# Designing an antibody Fv against a MIP18 family-like protein

The starting design is an antibody Fv that sits along a helix near the N-terminus of its target, a MIP18 family-like domain-containing protein from Chloroflexota, and reaches across to a neighbouring strand. All structures and changes in binding described here come from computation, not experiment.

Target sequence: MSIENAIADLTSRIQGASPDAVIRIKQRNSEEATIRVYAPADHESTIKEIVQPITLSLLTENDLDVQVLVYDIATSLPPEE

Starting design: VH: EVQLVESGGGVVQPGGSLRLSCAASGFTFSDYFMHWVRQAPGKGLEWVSVIGLNSGYSYYADSVKGRFSISRDDSKNSLYLQMNSLRTEDTALYYCAKQEVTIDTWDWKFHYWMDVWGQGTTVTVSS VL: QSVLTQPPSASGTPGQRVTISCSGSSSNIGYSGANWYQQLPGTAPKLLIYSNNKRPSGVPDRFSGSKSGTSASLAISGLQSEDEADYYCAARVGSNTWVFGGGTKLTVL

Predicted complex (target, then binder):
């Protein structure tokens, strides 16, 4: 599994749980990335429940280190593109 | 060689149901998002649905939401479209397609495209 | 009724340059950019341009794409008779859904 497909899967699931979430991705190399999620605070636990087993499996089964960090969109604004 | 082969098309009456299949070969099917796209006779392409990995989230065009259900069986390298409450406007050639992705460096910009398409299966909804 | 607007037809003579426009919005082309697909008569669509302006292997360099704001453009230089086809732009809407343009029938005179 490529890291790009793994990130796409995580992003799809996050937006399913939080349709208005703003997502910023920093891919460091073919094996490491960080996904920053800016979402309503009451979506945080649902997002973490969805992504945590997936990120663990990516690390243990595919040697892919993908971190998902969740921020409250009301108090932490993503940078403008 | 990457191949997608659709099947299960046919003629049904309005209000009926039909299940389409797409058999995949030549790639690791479980690693890729899969799409259904349809084309009514003499008309353009209309995106229908997508399914993510491990039967993750599925998304639908508004025209089919609530009536169609996309699914996949990775052990059989197969994609499915269950079509319920069919209408005459659902008459079309239905393609399955494989998604590709790249992600530019330090921003969130995904670039997705449908790199391989099947030849389609025909669905006719008529009285 | 396509969210992405293309001219229904275009034409040119062999050797000429033709452009096909695709007008969208901030929620589609402006958000995610555009892809282009070629559909030869009686065949399935084939990827022609991805990520606004990139060509997959096997697509001649006389095909080029561009994006400006919420609009995309496909250009075909050195037009050939085998370029006679339907051309579709496509874009993501948000992260998860897709739209196609209505298509442009290109005639090579």
């Amino acid at each position: 599994m490529s890291i790009e497909n793994a990130i796409a899967d995580l992003t799809s699931r996050i937006q399913g749980a939080s349709p208005d979430a703003v997502i910023r991705i920093k891919q460091r190399n073919s094996e490491e990335a960080t996904i920053r999620v800016y979402a309503p605070a009451d979506h945080e636990s649902t997002i973490k429940e969805i992504v945590q087993p997936i990120t663990l499996s990516l690390l243990t089964e595919n040697d892919l280190d993908v971190q998902v960090l969740v921020y409250d969109i009301a108090t932490s604004l993503p940078p403008e593109e | 060689e990457v191949q997608l082969v659709e099947s299960g098309g046919g003629v049904v009456q309005p209000g009926g149901s039909l299940r389409l299949s797409c058999a995949a070969s030549g790639f690791t099917f479980s690693d890729y998002f899969m799409h259904w796209v349809r084309q009514a006779p003499g008309k353009g392409l209309e995106w229908v649905s997508v399914i993510g990995l491990n039967s993750g989230y599925s998304y639908y065009a508004d025209s089919v939401k609530g009536r169609f259900s996309i699914s996949r069986d990775d052990s059989k390298n197969s994609l499915y479209l269950q079509m319920n409450s069919l209408r005459t406007e659902d008459t079309a050639l239905y393609y399955c397609a494989k998604q590709e992705v790249t992600i530019d460096t330090w921003d969130w910009k995904f670039h997705y495209w449908m790199d391989v398409w099947g030849q389609g299966t025909t669905v006719t909804v008529s009285s | 009724q396509s969210v992405l607007t293309q001219p229904p037809s275009a034409s040119g003579t062999p050797g000429q340059r033709v452009t096909i426009s695709c007008s969208g919005s901030s929620s589609n082309i402006g958000y995610s950019g555009a892809n282009w697909y070629q559909q030869l008569p009686g065949t399935a669509p084939k990827l022609l341009i991805y990520s606004n302006n990139k060509r997959p292997s096997g697509v001649p360099d006389r095909f080029s794409g561009s994006k400006s704001g919420t609009s995309a453009s496909l250009a075909i230089s050195g037009l050939q008779s085998e370029d006679e086809a339907d051309y579709y732009c496509a874009a993501r809407v948000g992260s998860n859904t897709w739209v196609f343009g209505g298509g442009t029938k290109l005639t090579v005179l």

Binder residues carry the prefix H: for the heavy chain or L: for the light chain, and residues without a prefix belong to the target. Numbering is sequential along each chain.

In CDR-H1, H:Asp31 rests on Met1, and H:Phe33 covers Ala8, Asp9 and Ser12 of the helix. CDR-H2 meets Asp9, Ser12, Arg13 and Gly16 through H:Leu53, H:Tyr57 and H:Tyr59. CDR-H3 lays H:Val101, H:Ile103, H:Phe110 and H:Tyr112 against the stretch from Glu4 to Thr11, with H:Phe110 also reaching Ile25 on the strand. L:Ser95 hydrogen-bonds to Gln15.

Each step is made on, and compared with, the parent, meaning the best design so far. Replacements carry forward only when the variant ranks higher.

## Step 1: H:Phe33

The replacement is H:phenylalanine 33 to leucine, removing a ring that lies against Ala8, Asp9 and Ser12. The variant ranks lower than the parent. It cannot be placed reliably on the target, so its contacts are unknown. Leucine keeps the hydrophobic character, which suggests that shape also matters here.

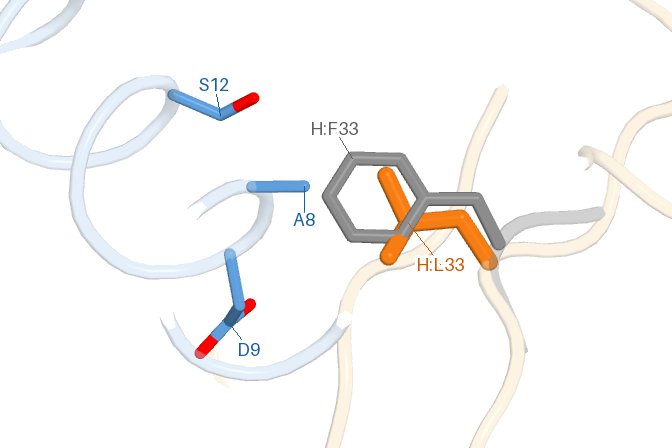
H:Phe33 to leucine beside Ala8, Asp9 and Ser12, with the old side chain gray, the new one orange and the target's residues blue. Throughout, dashed lines are the polar contacts of just the one model drawn; some don't hold up in repeat predictions, and the text doesn't count them.

## Step 2: H:Thr105 and H:Phe110

This step combines H:threonine 105 to alanine with H:phenylalanine 110 to arginine. The threonine only grazes Gln27, while the phenylalanine covers Ile7, Ala8, Thr11 and Ile25. Predicted affinity falls, and no dependable binding position emerges. A charge on this largely nonpolar patch is a plausible cause, although the two effects cannot be separated.

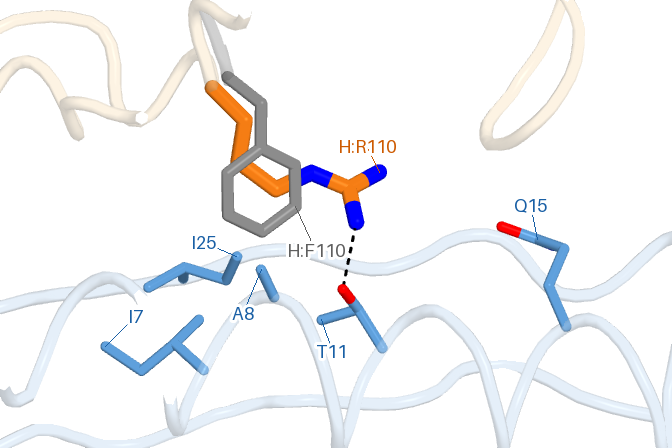
H:Phe110 to arginine, with Ile7, Ala8, Thr11, Gln15 and Ile25.

## Step 3: H:Leu53 and H:Tyr59

The replacements are H:leucine 53 to methionine and H:tyrosine 59 to aspartate. The leucine leans on Asp9, and its backbone hydrogen-bonds to Asp9 and Arg13. The tyrosine bonds to the backbone of Ser12 and Gly16. The variant ranks about level with the parent, which stays in place.

H:Met53 touches Asn5 and Asp9 and keeps the backbone bond to Arg13, while H:Asp59 finds no lasting partner. H:Tyr57 trades its packing on Arg13 for Ser12, and L:Ser95 stops packing against Gln15. The hydrogen bonds of H:Tyr59 may be dispensable, or the new contacts may offset their loss.

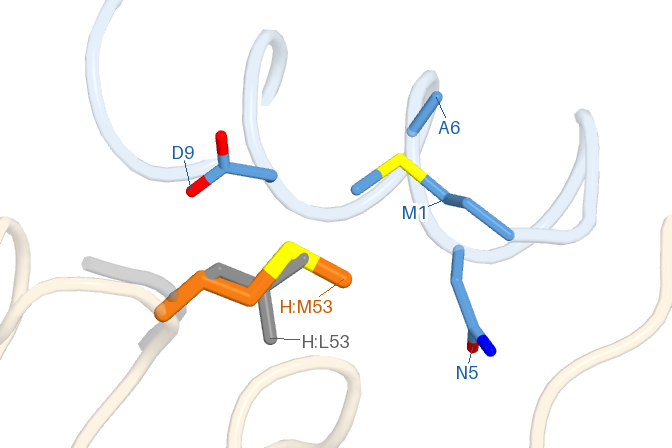
H:Leu53 to methionine, with Met1, Asn5, Ala6 and Asp9.

## Step 4: H:Gly56

Changing H:glycine 56 to leucine adds a side chain where CDR-H2 just brushes Arg13. The result ranks lower, with its placement on the target uncertain. Glycine takes little space and allows backbone angles that other residues resist, and the loop may depend on either property.

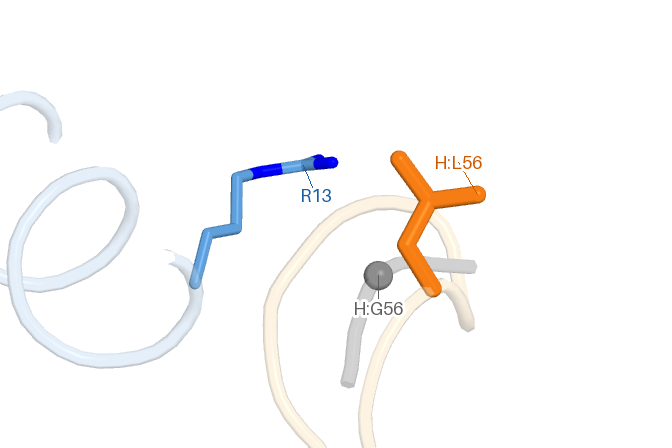
H:Gly56 to leucine next to Arg13.

## Step 5: H:Phe33 and H:Tyr59

Here H:phenylalanine 33 to tyrosine accompanies H:tyrosine 59 to proline. The old residues respectively cover Ala8, Asp9 and Ser12 and bond to the backbone of Ser12 and Gly16. Predicted affinity drops, and the modelled complex is too uncertain to read. The added hydroxyl could crowd the helix, or proline, which has no backbone NH, could disturb the binder's own strand.

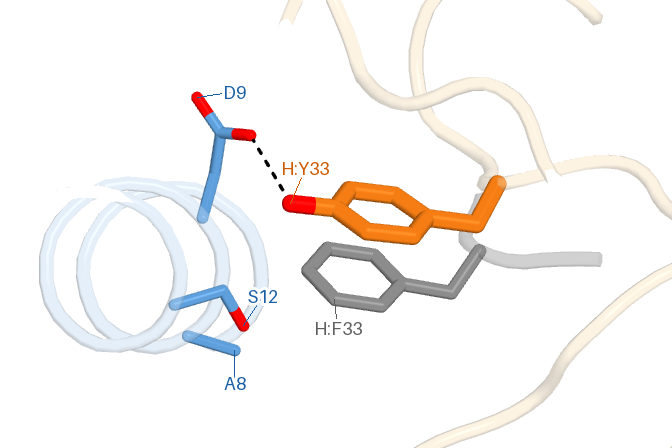
H:Phe33 to tyrosine, with Ala8, Asp9 and Ser12.

## Step 6: H:Gly52 and H:Thr105

The replacements H:glycine 52 to alanine and H:threonine 105 to isoleucine enlarge residues that have only glancing contact with Asp9 and Gln27, respectively. This variant ranks below the parent and has no trustworthy docked position. Such marginal contacts do not explain the loss, which may instead involve loop shape.

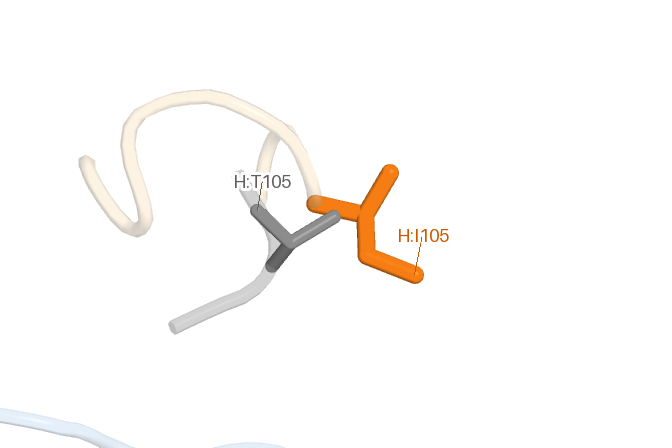
H:Thr105 to isoleucine, with no target residue near enough to be drawn.

## Step 7: H:Phe33 and H:Phe110

This step pairs H:phenylalanine 33 to isoleucine with H:phenylalanine 110 to threonine. The first ring covers Ala8, Asp9 and Ser12, and the second Ile7, Ala8, Thr11 and Ile25. Predicted affinity rises, and both replacements pass into the new parent.

H:Ile33 holds on to Ala8 and Asp9, while H:Thr110 retains only Ile25. H:Tyr32 now rests on Asn5, and H:Tyr57 gains hydrogen bonds to Asp9 and Ser12, although H:Tyr59 loses its bond to Gly16. Removing bulk may let the neighbouring residues settle against the helix. Since leucine at H:33 ranks lower, smaller size there is not sufficient; isoleucine's branching near the backbone or the accompanying threonine could make the difference.

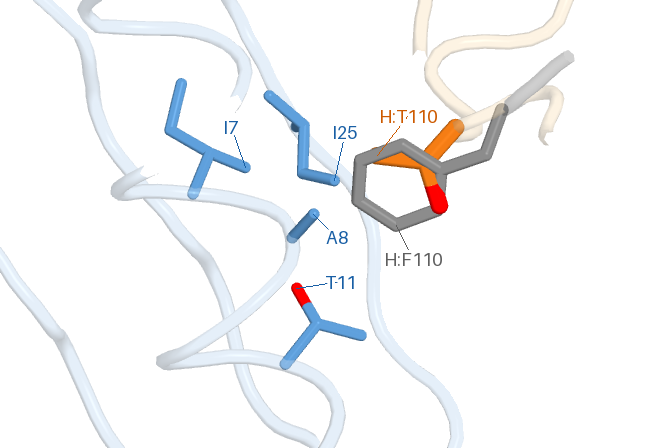
H:Phe110 to threonine, with Ile7, Ala8, Thr11 and Ile25.

## Step 8: H:Ile33

The replacement H:isoleucine 33 to lysine alters the side chain resting on Ala8 and Asp9. The variant ranks far lower, and no reliable complex is found. Although lysine could in principle pair with Asp9, the cost of burying its charge and losing compact packing on Ala8 probably outweighs that attraction.

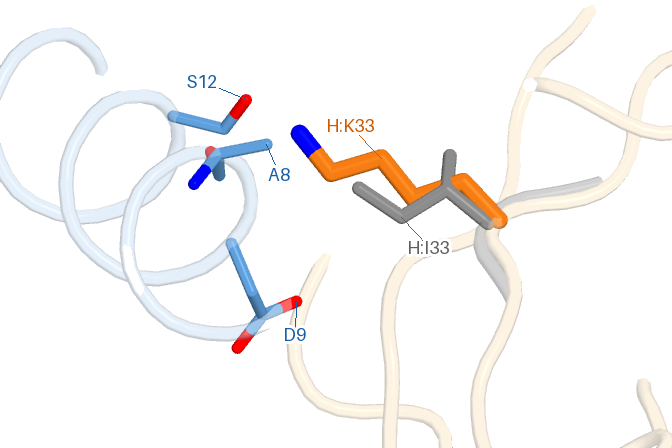
H:Ile33 to lysine, overlaid on the parent's pose, with Ala8, Asp9 and Ser12.

## Step 9: H:Ile103 and H:Trp108

CDR-H3 receives H:isoleucine 103 to valine and H:tryptophan 108 to glycine. In the parent, the isoleucine touches Glu4, Ile7 and Ile25. The tryptophan lies against Arg24 and Ile25 and forms a backbone-to-backbone hydrogen bond with Ile25. Predicted affinity rises sharply, and this variant becomes the parent.

H:Val103 keeps Ile7 and Ile25, and H:Gly108 preserves the backbone bond despite having no side chain. L:Asn96 loses a hydrogen bond to Ser12. The lost contacts do not account for the gain. A slimmer loop may fit the strand edge with less strain, but neither replacement can be credited alone.

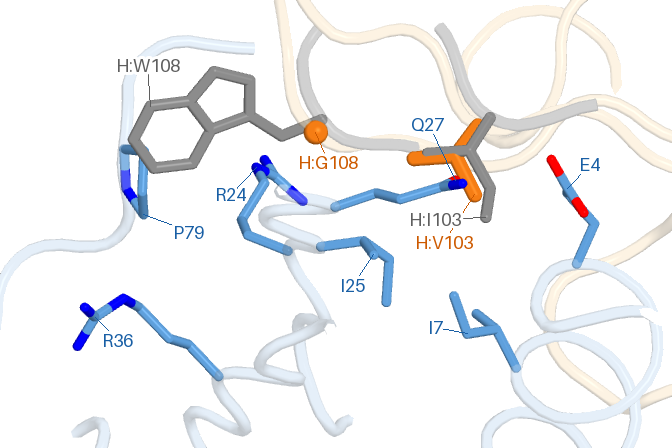
H:Trp108 to glycine and H:Ile103 to valine, with target residues including Glu4, Ile7, Arg24 and Ile25.

## Step 10: H:Leu53 and H:Lys109

The replacements are H:leucine 53 to arginine and H:lysine 109 to glutamate. The leucine touches Met1 and Asp9, with backbone bonds to Asp9 and Arg13. The lysine lies against the like-charged Arg24 and forms a salt bridge with Glu81. The pair ranks far below the parent and leaves the binding position unresolved.

On charge alone, arginine suits Asp9 and glutamate suits Arg24. However, arginine may fit poorly beside Met1, and glutamate would replace attraction to Glu81 with repulsion. Either could be responsible.

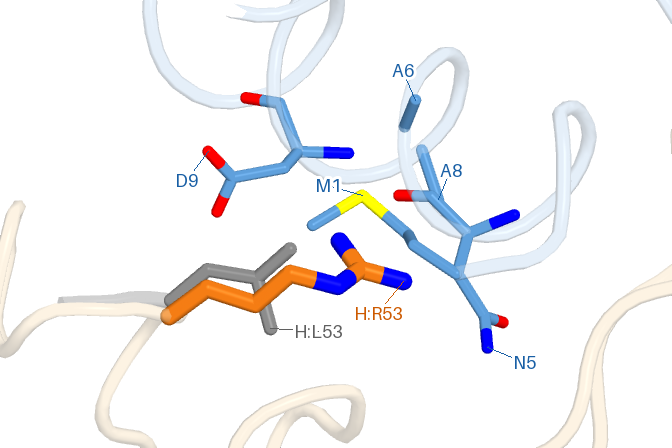
H:Leu53 to arginine, overlaid on the parent's pose, with Met1, Asn5, Ala6, Ala8 and Asp9.

## Step 11: H:Val101

Changing H:valine 101 to isoleucine adds one carbon to a side chain set against Glu4 and Ala8. Predicted affinity falls steeply. H:Ile101 touches the same residues, but the binder shifts on the target and L:Arg92 loses its hydrogen bond to Ser12. The site seems so tight that extra bulk displaces other parts of the interface.

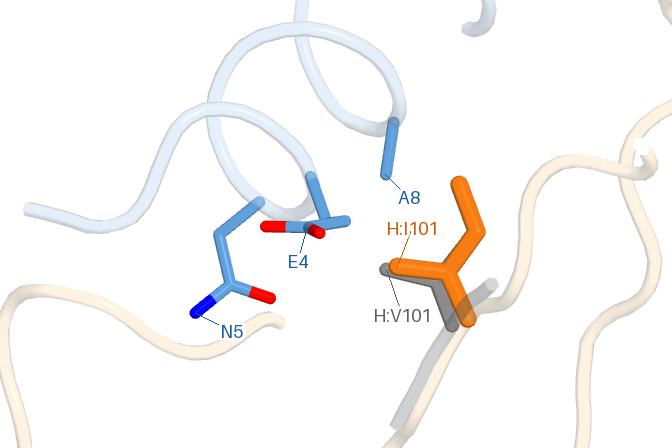
H:Val101 to isoleucine, with Glu4, Asn5 and Ala8.

## Step 12: L:Asn96

The replacement is L:asparagine 96 to tryptophan, at a residue that touches Ser12 and hydrogen-bonds to its backbone. The variant ranks lower. L:Trp96 lies on Gln15 and Gly16 instead, L:Ser95 gains packing on Ser12 and a bond to Gln15, and H:Asp107 meets Glu81. These additions apparently do not repay the loss of a small polar group well matched to Ser12.

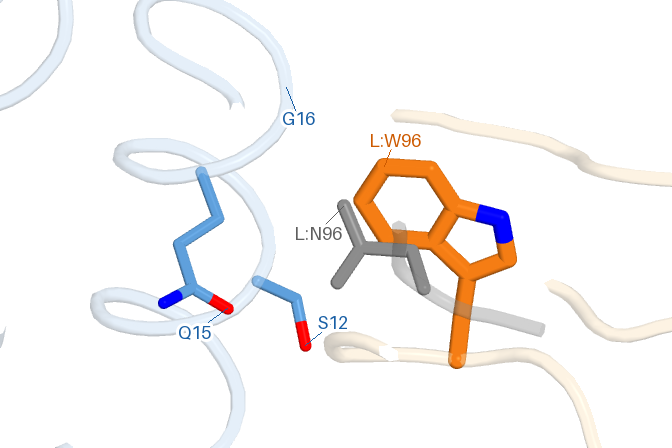
L:Asn96 to tryptophan, with Ser12, Gln15 and Gly16.

## Step 13: H:Asp31 and H:Lys109

This step joins H:aspartate 31 to glutamine with H:lysine 109 to glutamate. The aspartate rests on Met1 and bonds to its backbone, while its own backbone bonds to Asn5. The lysine sits by Arg24 and pairs with Glu81. A large drop in predicted affinity follows, with no convincing placement.

The longer, neutral glutamine may suit the target's N-terminus less well. H:Glu109 is shared with step 10, which makes it a suspect, but it is not tested alone.

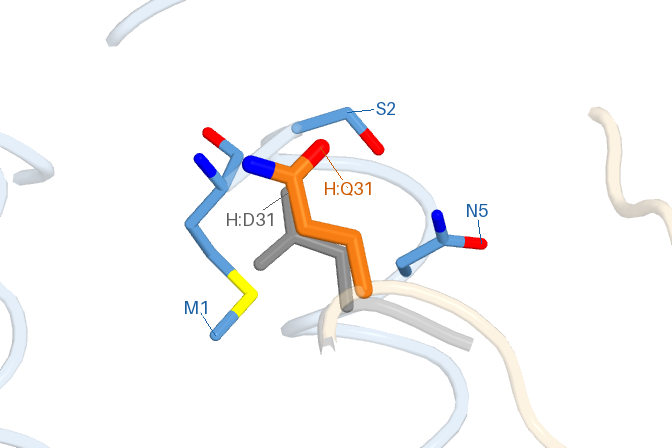
H:Asp31 to glutamine, with Met1, Ser2 and Asn5.

## Step 14: H:Ile33 and H:Val101

Here H:isoleucine 33 to alanine comes with H:valine 101 to tryptophan. Both old residues touch Ala8, with the isoleucine also meeting Asp9 and the valine Glu4. The variant ranks much lower, and its contacts cannot be assigned with confidence. Tryptophan probably overfills a site where even isoleucine is unfavorable, and alanine may leave a gap at H:33.

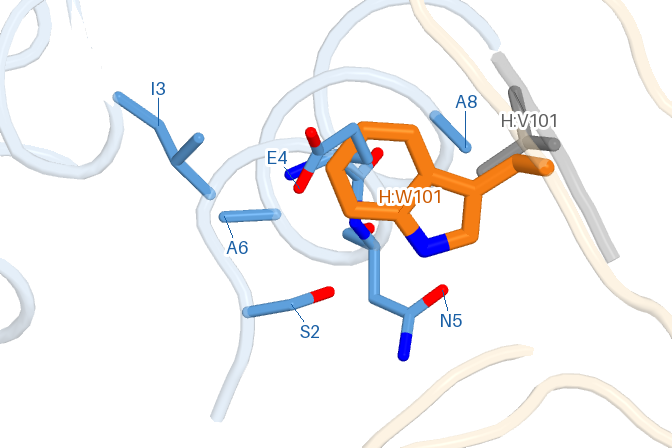
H:Val101 to tryptophan, overlaid on the parent's pose, with target residues including Glu4, Asn5 and Ala8.

## Step 15: H:Val103 and L:Asn96

The replacements are H:valine 103 to aspartate, at a contact with Ile7 and Ile25, and L:asparagine 96 to tyrosine, at the contact and hydrogen bond with Ser12. Predicted affinity falls a long way, and the model settles on no clear arrangement. A carboxylate is a poor partner for isoleucines, and tyrosine may share tryptophan's drawback at L:96. Both could contribute.

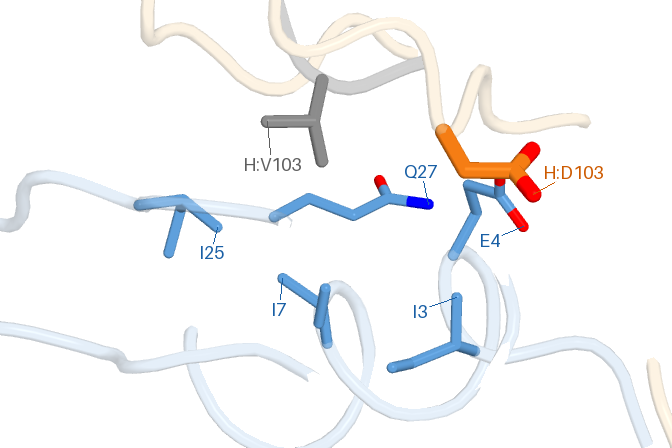
H:Val103 to aspartate, overlaid on the parent's pose, with Ile3, Glu4, Ile7, Ile25 and Gln27.

## Step 16: H:Thr110

The replacement is H:threonine 110 to leucine, where the parent makes only faint contact with Ile7 and Ile25. The variant ranks higher and takes over as parent.

H:Leu110 covers Ile7, Ala8, Thr11 and Ile25, the patch originally under phenylalanine. L:Arg92 gains a hydrogen bond to Gln15 and L:Asn96 one to Ser12, while H:Val103 leaves Ile7 and H:Tyr112 leaves Ala8. Leucine probably fills the nonpolar space between helix and strand better than threonine does, which suggests that the gain in step 7 does not depend on a polar group here.

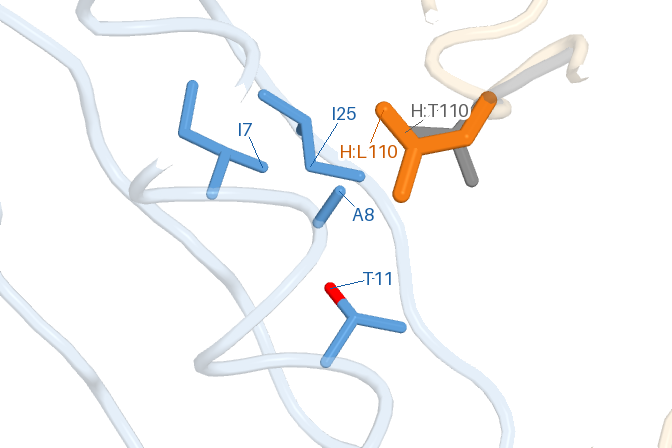
H:Thr110 to leucine, with Ile7, Ala8, Thr11 and Ile25.

## Step 17: H:Gly56

Changing H:glycine 56 to threonine puts a small polar side chain where the loop skims Arg13. Predicted affinity declines. H:Thr56 lies against Arg13 and hydrogen-bonds to it, but the backbone bond from H:Leu53 to Arg13 disappears. Together with step 4, this suggests that a side chain here disturbs how the loop meets the arginine.

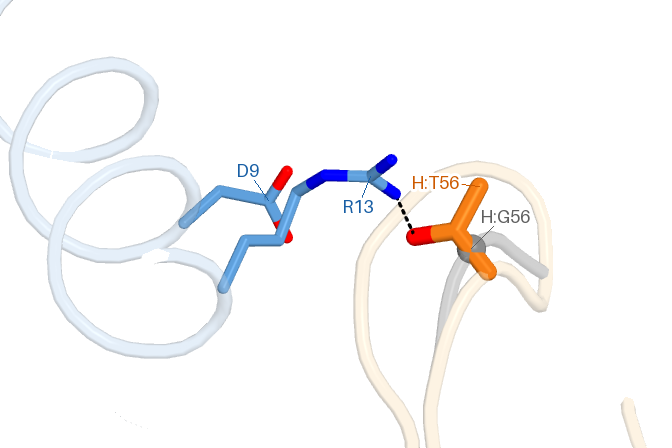
H:Gly56 to threonine, with Asp9 and Arg13.

## The final design

The best design overall comes from step 16. It carries H:Ile33, H:Val103, H:Gly108 and H:Leu110, ranks far higher than the starting design, and has a confidently predicted interface.

Final design: VH: EVQLVESGGGVVQPGGSLRLSCAASGFTFSDYIMHWVRQAPGKGLEWVSVIGLNSGYSYYADSVKGRFSISRDDSKNSLYLQMNSLRTEDTALYYCAKQEVTVDTWDGKLHYWMDVWGQGTTVTVSS VL: QSVLTQPPSASGTPGQRVTISCSGSSSNIGYSGANWYQQLPGTAPKLLIYSNNKRPSGVPDRFSGSKSGTSASLAISGLQSEDEADYYCAARVGSNTWVFGGGTKLTVL

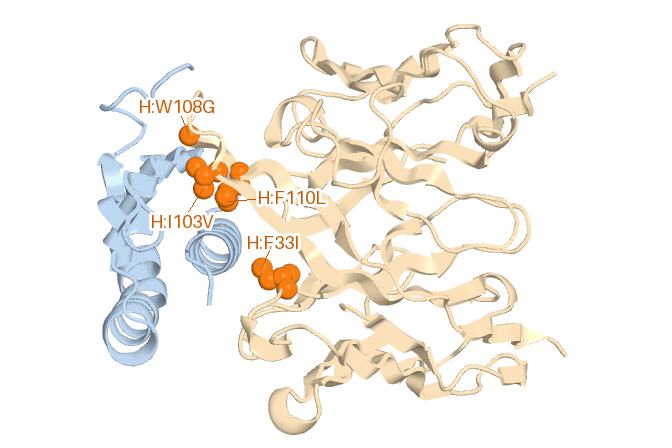
The whole final complex, with the target pale blue, the binder pale orange and the side chains that differ from the start as orange spheres.

## What this target wants from a binder

The predictions favor a core of compact, closely fitted hydrophobic side chains. Leucine at H:110 spans Ile7, Ala8, Thr11 and Ile25, isoleucine at H:33 covers Ala8 and Asp9, and valine at H:101 fits against Glu4 and Ala8. At the strand, the favored combination is valine at H:103 with glycine at H:108, whose backbone bonds to Ile25.

Around this core, the modelled interface uses polar groups. H:Asp31 meets Met1 and Asn5, the backbone of H:Leu53 bonds to Asp9 and Arg13, and H:Tyr57 bonds to Asp9 and Ser12. On the light chain, L:Tyr31, L:Arg92 and L:Asn96 between them bond to Ser12 and Gln15.

The predictions argue against lysine at H:33, extra bulk at H:101, a side chain at H:56 and a large ring at L:96. Charges at H:53, H:103 and H:110, and glutamate at H:109, also appear in lower-ranking designs, though only alongside other replacements. Overall, the predictions favor a close fit that preserves the surrounding hydrogen bonds over added contacts or apparently complementary charges.